The target was an acyl-CoA dehydrogenase from an Acidimicrobiales bacterium, possibly a single domain of the enzyme. Its site combined an acidic helical face with a patch of leucines and aromatic residues and an adjoining loop.

Target sequence: MSEHDMHLHRDLRMQTRDFAERISGPMVAKAAVVDGLLDLRNLGRGRDLGLELTVDEMLEEMPAGRQISSEWWMNCLNTVADHANFLAAGYPAAIPALAS

Starting 85-residue minibinder: MDLEKLKEEVKGKIPEEKKEILDEVVRKIKEGFSDDPDELKKLVKKGKIILRATRGVKSKLGKRFRFFLAEIIAKIRRLIKELEQ

This is the structural model for those sequences.
Amino acid sequence: MSEHDMHLHRDLRMQTRDFAERISGPMVAKAAVVDGLLDLRNLGRGRDLGLELTVDEMLEEMPAGRQISSEWWMNCLNTVADHANFLAAGYPAAIPALAS
Amino acid sequence: MDLEKLKEEVKGKIPEEKKEILDEVVRKIKEGFSDDPDELKKLVKKGKIILRATRGVKSKLGKRFRFFLAEIIAKIRRLIKELEQ
Repeated sequence: MSEHDMHLHRDLRMQTRDFAERISGPMVAKAAVVDGLLDLRNLGRGRDLGLELTVDEMLEEMPAGRQISSEWWMNCLNTVADHANFLAAGYPAAIPALAS
Repeated sequence: MDLEKLKEEVKGKIPEEKKEILDEVVRKIKEGFSDDPDELKKLVKKGKIILRATRGVKSKLGKRFRFFLAEIIAKIRRLIKELEQ
């Protein structure tokens, strides 16, 4: 387990759990989902670039309409929680060196 | 990390027309990155296509591939900014 990732993965798990516990029906207001995604993105700002990209992709793929299915939102939350679990496990992303 | 094993896990779960893109993205990651920002931008675009194509994958190996790919693409985007300065 990487000591550098201990705080971010805990923050992400706590926040995703808090969001998931507030889901109470089959639909969620899109504005609330956007606010939640921006909160998760802000947790990762300056701490993990892959999380920021993951949330950006969710914002780009968001379904049309004023309401989002709770299942879609829960899938986003589970994806962020999975990301946190991989951070906690210490899986580094290997970056090949530039060809020079 | 066994990137080929992770690739094969997701390859069976994406549309046929995207499998060549997946193979190309993984190959370019393994070969090392060009120092041409325009080529890197093409790789980022293709990598995002694969992230979107794999969004629903449930297996642990598939999710690990998506985690790795997201981290790599994000670092390539930062590299592009550094090269264009």

All structures and rankings here were computed, and none was checked by experiment. In the starting model, the binder's third helix faced target Glu57, Glu60 and Glu61, while its fourth ran from Asp82 and Phe86 across to Leu49 and Leu53. Each variant was compared with the incumbent, the best design up to that point.

The first variant put serine in place of the binder's loop residue Gly32 and histidine in place of its fourth-helix Phe67, and it ranked far worse. Gly32 had only grazed target Pro96 and Ala97, whereas Phe67 had nestled against His83, Phe86, Leu87 and Tyr91. No reliable binding mode emerged, and the failure could not be assigned to either swap alone.

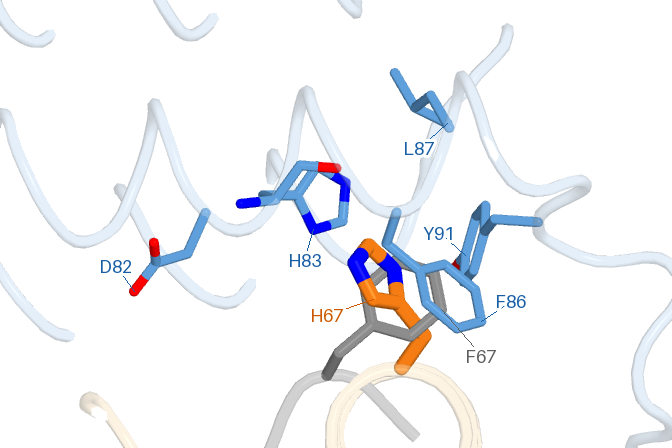
Histidine in place of binder Phe67 near target His83, Phe86, Leu87 and Tyr91, with the old side chain gray, the new one orange and target residues blue. These views use one predicted model apiece and draw its polar contacts as dashes; a bond that most other predictions lack is treated as absent in the text.

Glutamine in place of Glu71, on the binder's fourth helix, had a negative predicted effect. The glutamate had sat close to the like-charged target Asp48 and hydrogen-bonded to His83 and the Gly50 backbone. The neutral amide bonded to Asp48 and kept Gly50 but gave up His83, while binder Ile72 lost target Ile95. Those losses may have outweighed the relief of repulsion.

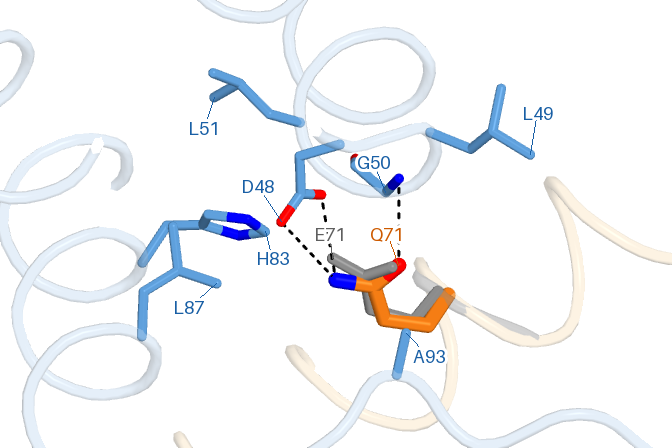
Glutamine in place of binder Glu71, with target Asp48, Gly50, His83 and Ala93.

With asparagine in place of Arg52 on the third helix, the binder ranked far worse and could not be placed with confidence. The arginine had formed salt bridges with target Glu57 and Glu60 and leaned on Glu61. A short, neutral side chain presumably lacked the reach and charge for that cluster.

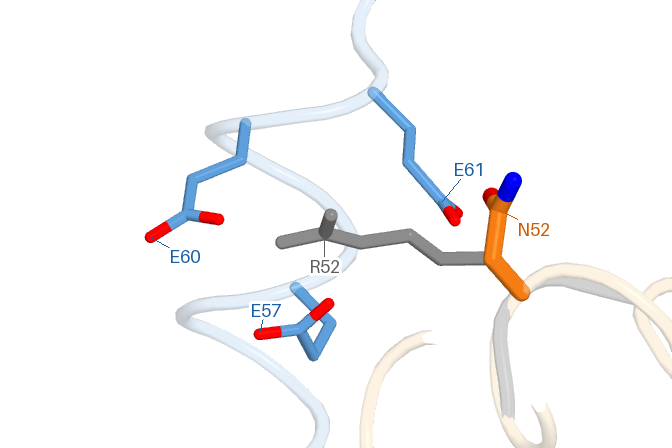
Asparagine in place of binder Arg52, overlaid on the earlier design's pose, with target Glu57, Glu60 and Glu61.

Alanine in place of the binder's Lys63 had a strongly negative predicted effect. From the fourth helix, the lysine had rested on target Phe86 and formed a salt bridge with Asp82. A methyl group could supply little of this, which probably explained why no dependable pose was found.

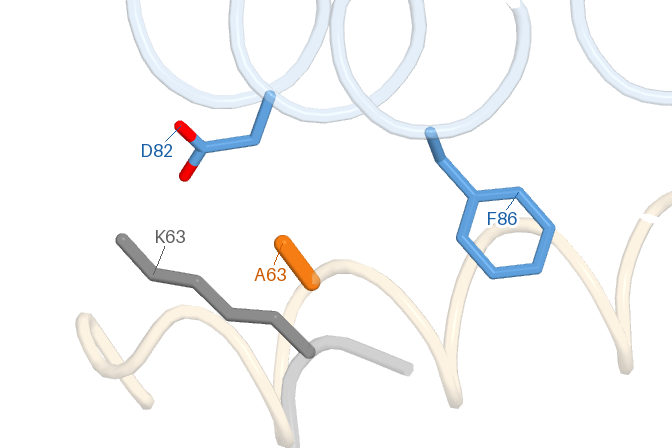
Alanine in place of binder Lys63, with target Asp82 and Phe86.

Leucine in place of the neighboring Arg64 ranked better and became the incumbent. Both side chains lay against target Phe86 and Tyr91, an aromatic surface that plausibly suited a compact hydrocarbon more than a flexible, charged chain. Binder Phe68 also reached Tyr91, although Phe33, Lys75 and Leu79 lost their contacts near the target's C-terminus.

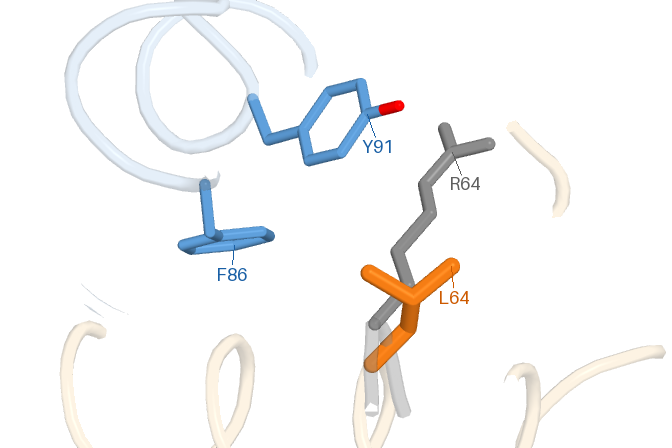
Leucine in place of binder Arg64, with target Phe86 and Tyr91.

The next variant combined glutamate in place of Leu61 with glutamine in place of Glu71, both on the binder's fourth helix, and the predicted effect was positive. Position 61 had no lasting target contact either way. Gln71 again traded the hydrogen bond to target His83 for one to Asp48, and now added packing against Ala93, while binder Phe68 left Tyr91. Since glutamine alone had ranked worse in the starting design, its benefit, if any, seemed to depend on context. Both swaps were carried forward.

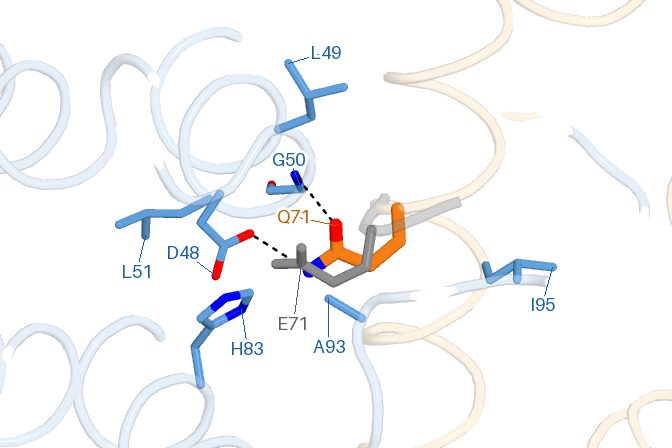
Glutamine in place of binder Glu71, with target Asp48, Gly50, His83 and Ala93.

Valine in place of binder Phe67 ranked far worse. It still met target His83 and Phe86 but fell short of Leu87, suggesting that a small, branched side chain underfilled the space. Among other changes, binder Arg77 lost its salt bridge to target Asp56.

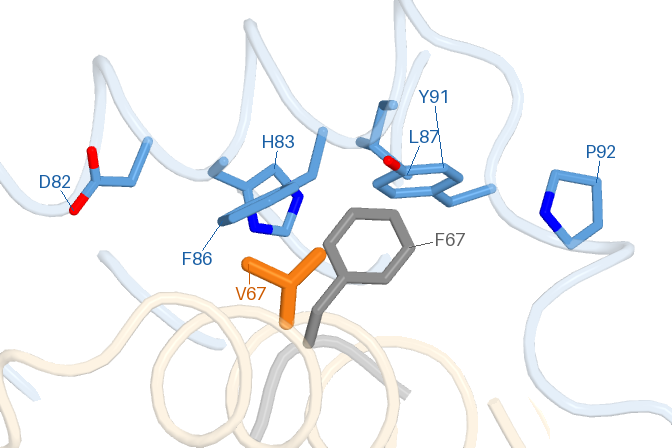
Valine in place of binder Phe67, with target His83, Phe86 and Leu87.

For histidine in place of binder Phe67, this time on its own, the predicted effect was negative. The imidazole packed against target His83 and Phe86 and hydrogen-bonded to His83, but it too lost Leu87. The polar bond apparently did not make up for the phenyl ring's hydrophobic fit.

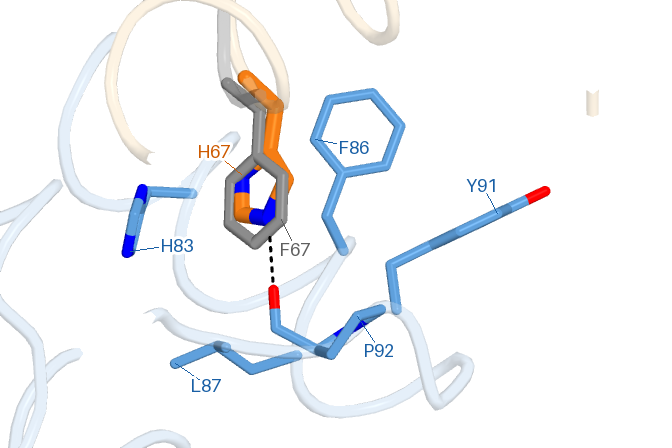
Histidine in place of binder Phe67, with target His83, Phe86 and Leu87.

Isoleucine in place of Leu51, on the binder's third helix, left the ranking essentially unchanged. Either isomer only brushed target Leu53. Binder Phe68 picked up contacts with target Tyr91 and Ile95 to no evident advantage, and the incumbent stayed.

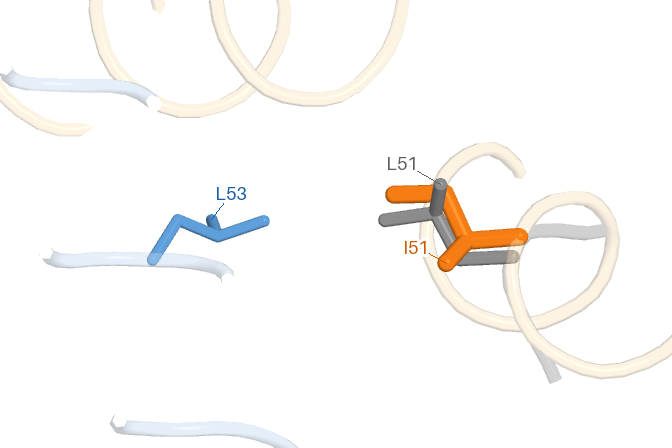
Isoleucine in place of binder Leu51, with target Leu53.

Histidine in place of Phe68, on the binder's fourth helix, ranked better and was kept. The phenylalanine had rested on target Pro92, whereas the histidine lay against Tyr91. Binder Gln71 gained a hydrogen bond to the backbone of target Ala94 and Arg78 reached Pro96, though Ile72 lost Ile95. The smaller, more polar ring may have let the helix settle better against this loop.

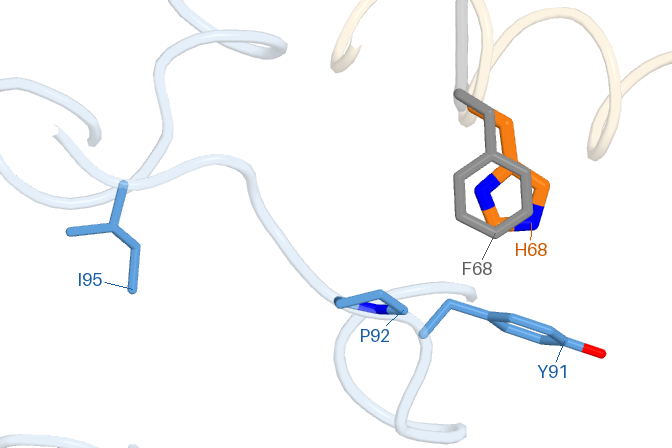
Histidine in place of binder Phe68, with target Tyr91, Pro92 and Ile95.

The predicted effect of valine in place of binder Ile73 was neutral. Both side chains packed from the fourth helix against target Leu53, so the extra carbon seemed dispensable. The incumbent kept its isoleucine.

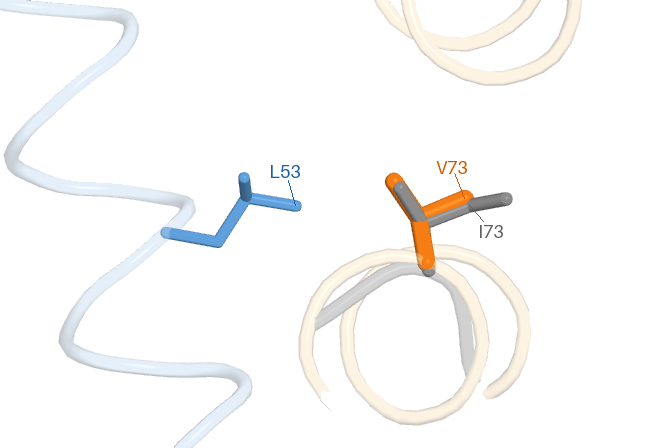
Valine in place of binder Ile73, with target Leu53.

A variant with methionine in place of binder Lys63 ranked far worse. Methionine preserved the packing against target Asp82 and Phe86 but could not form the salt bridge, and binder His68 slipped off Tyr91. Together with the alanine result, this pointed to a need for positive charge that length alone could not meet.

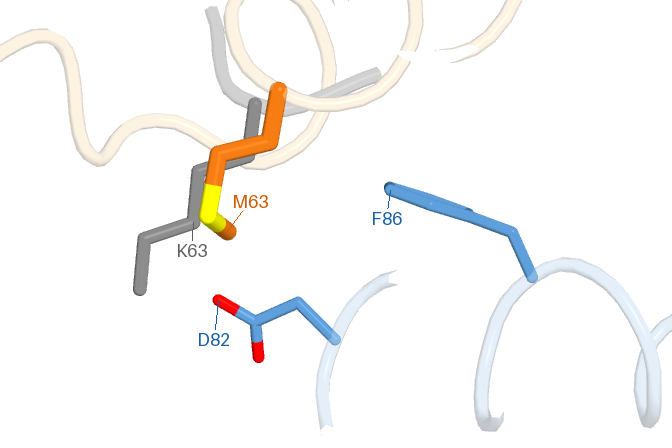
Methionine in place of binder Lys63, with target Asp82 and Phe86.

Glycine in place of Lys75 together with lysine in place of Glu82, both on the binder's fourth helix, ranked about level with the incumbent. Lys75 had only skimmed target Leu49 and Ala94, and glycine still skimmed Leu49. Glu82 had lacked a regular partner, and lysine just grazed target Ala97. Both positions appeared peripheral, and neither swap was kept.

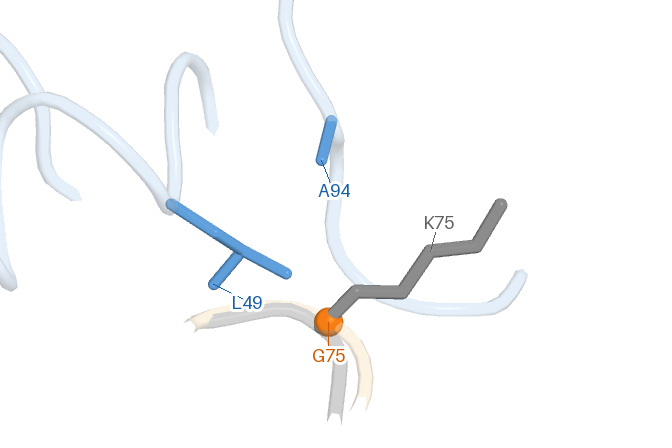
Glycine in place of binder Lys75, with target Leu49 and Ala94.

Methionine in place of binder Lys63, paired with valine in place of Gln71, had a strongly negative predicted effect, and no credible complex emerged. Besides removing the charge facing target Asp82, the pair removed the amide that in the incumbent bonded to Asp48, His83 and the backbones of Gly50 and Ala94. Methionine had been damaging alone, so the valine's share remained unknown.

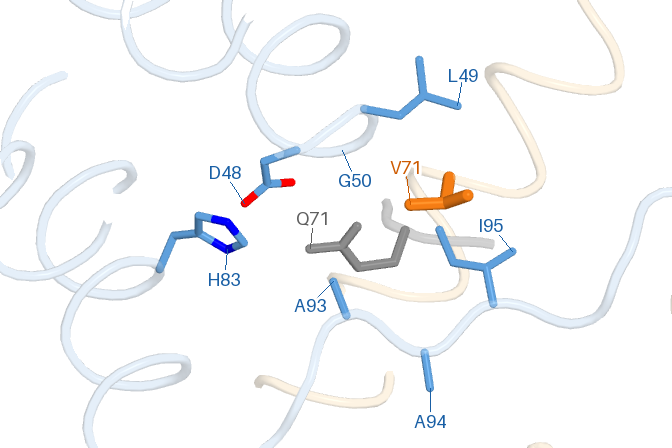
Valine in place of binder Gln71, with target Asp48, Gly50, His83 and Ala94.

Tryptophan in place of binder Phe67 ranked far worse. The indole kept target His83, Phe86, Leu87 and Tyr91 and hydrogen-bonded to His83, but lost Pro92. Binder His68, Gln71 and Arg78 also lost contacts along that target loop, although Phe33 gained some near the target's C-terminus. The larger ring may have disturbed the seating of the helix.

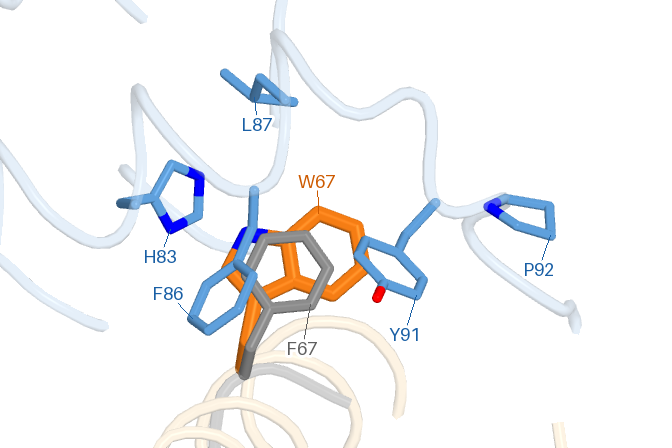
Tryptophan in place of binder Phe67, with target His83, Phe86, Leu87, Tyr91 and Pro92.

With lysine in place of binder Gln71, the predicted effect was strongly negative. Lysine formed a salt bridge with target Asp48 but gave up the hydrogen bonds to His83, Gly50 and Ala94. The pose shifted, with binder Phe67 leaving Pro92 and Arg78 leaving Pro96. Charge pairing seemed a poor substitute for an amide that could both donate and accept hydrogen bonds.

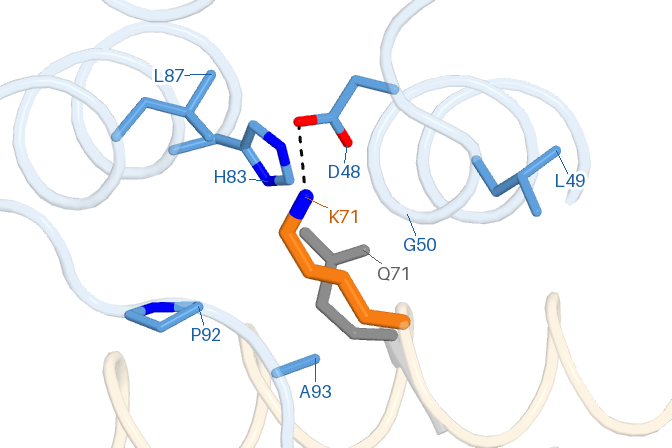
Lysine in place of binder Gln71, with target Asp48, Gly50, His83 and Ala93.

The best design overall carried glutamate in place of Leu61, leucine in place of Arg64, histidine in place of Phe68 and glutamine in place of Glu71. It ranked far better than the start, with a confidently predicted interface.

Final sequence: MDLEKLKEEVKGKIPEEKKEILDEVVRKIKEGFSDDPDELKKLVKKGKIILRATRGVKSKEGKLFRFHLAQIIAKIRRLIKELEQ

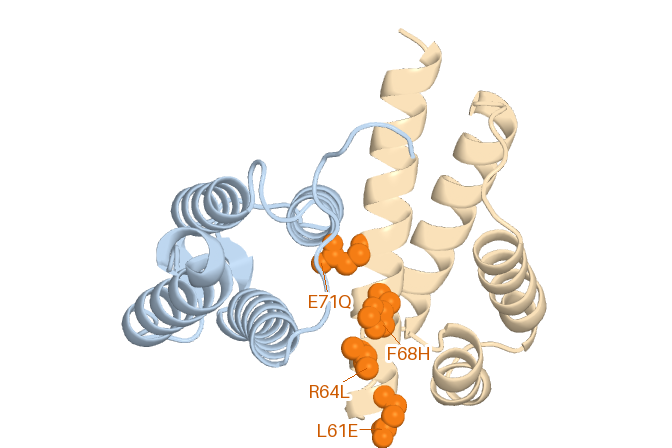
The whole final complex, with the target pale blue, the binder pale orange and side chains that differ from the start as orange spheres.

For this target, the predictions favored a fitted hydrophobic center with positive charges on either side. Binder position 67 wanted phenylalanine against target His83, Phe86, Leu87 and Tyr91, with leucine at 64 and histidine at 68 beside it. Binder Lys63 suited target Asp82, and Arg52 suited the Glu57, Glu60 and Glu61 cluster, supported by the untested Lys48 and Arg55. Glutamine at binder position 71 linked target Asp48, His83 and nearby backbone, though it was favored only alongside other swaps. Binder positions 51, 73, 75 and 82 tolerated the changes tried. The predictions argued against removing the charge at 52 or 63, placing lysine at 71, or making the side chain at 67 smaller, larger or more polar.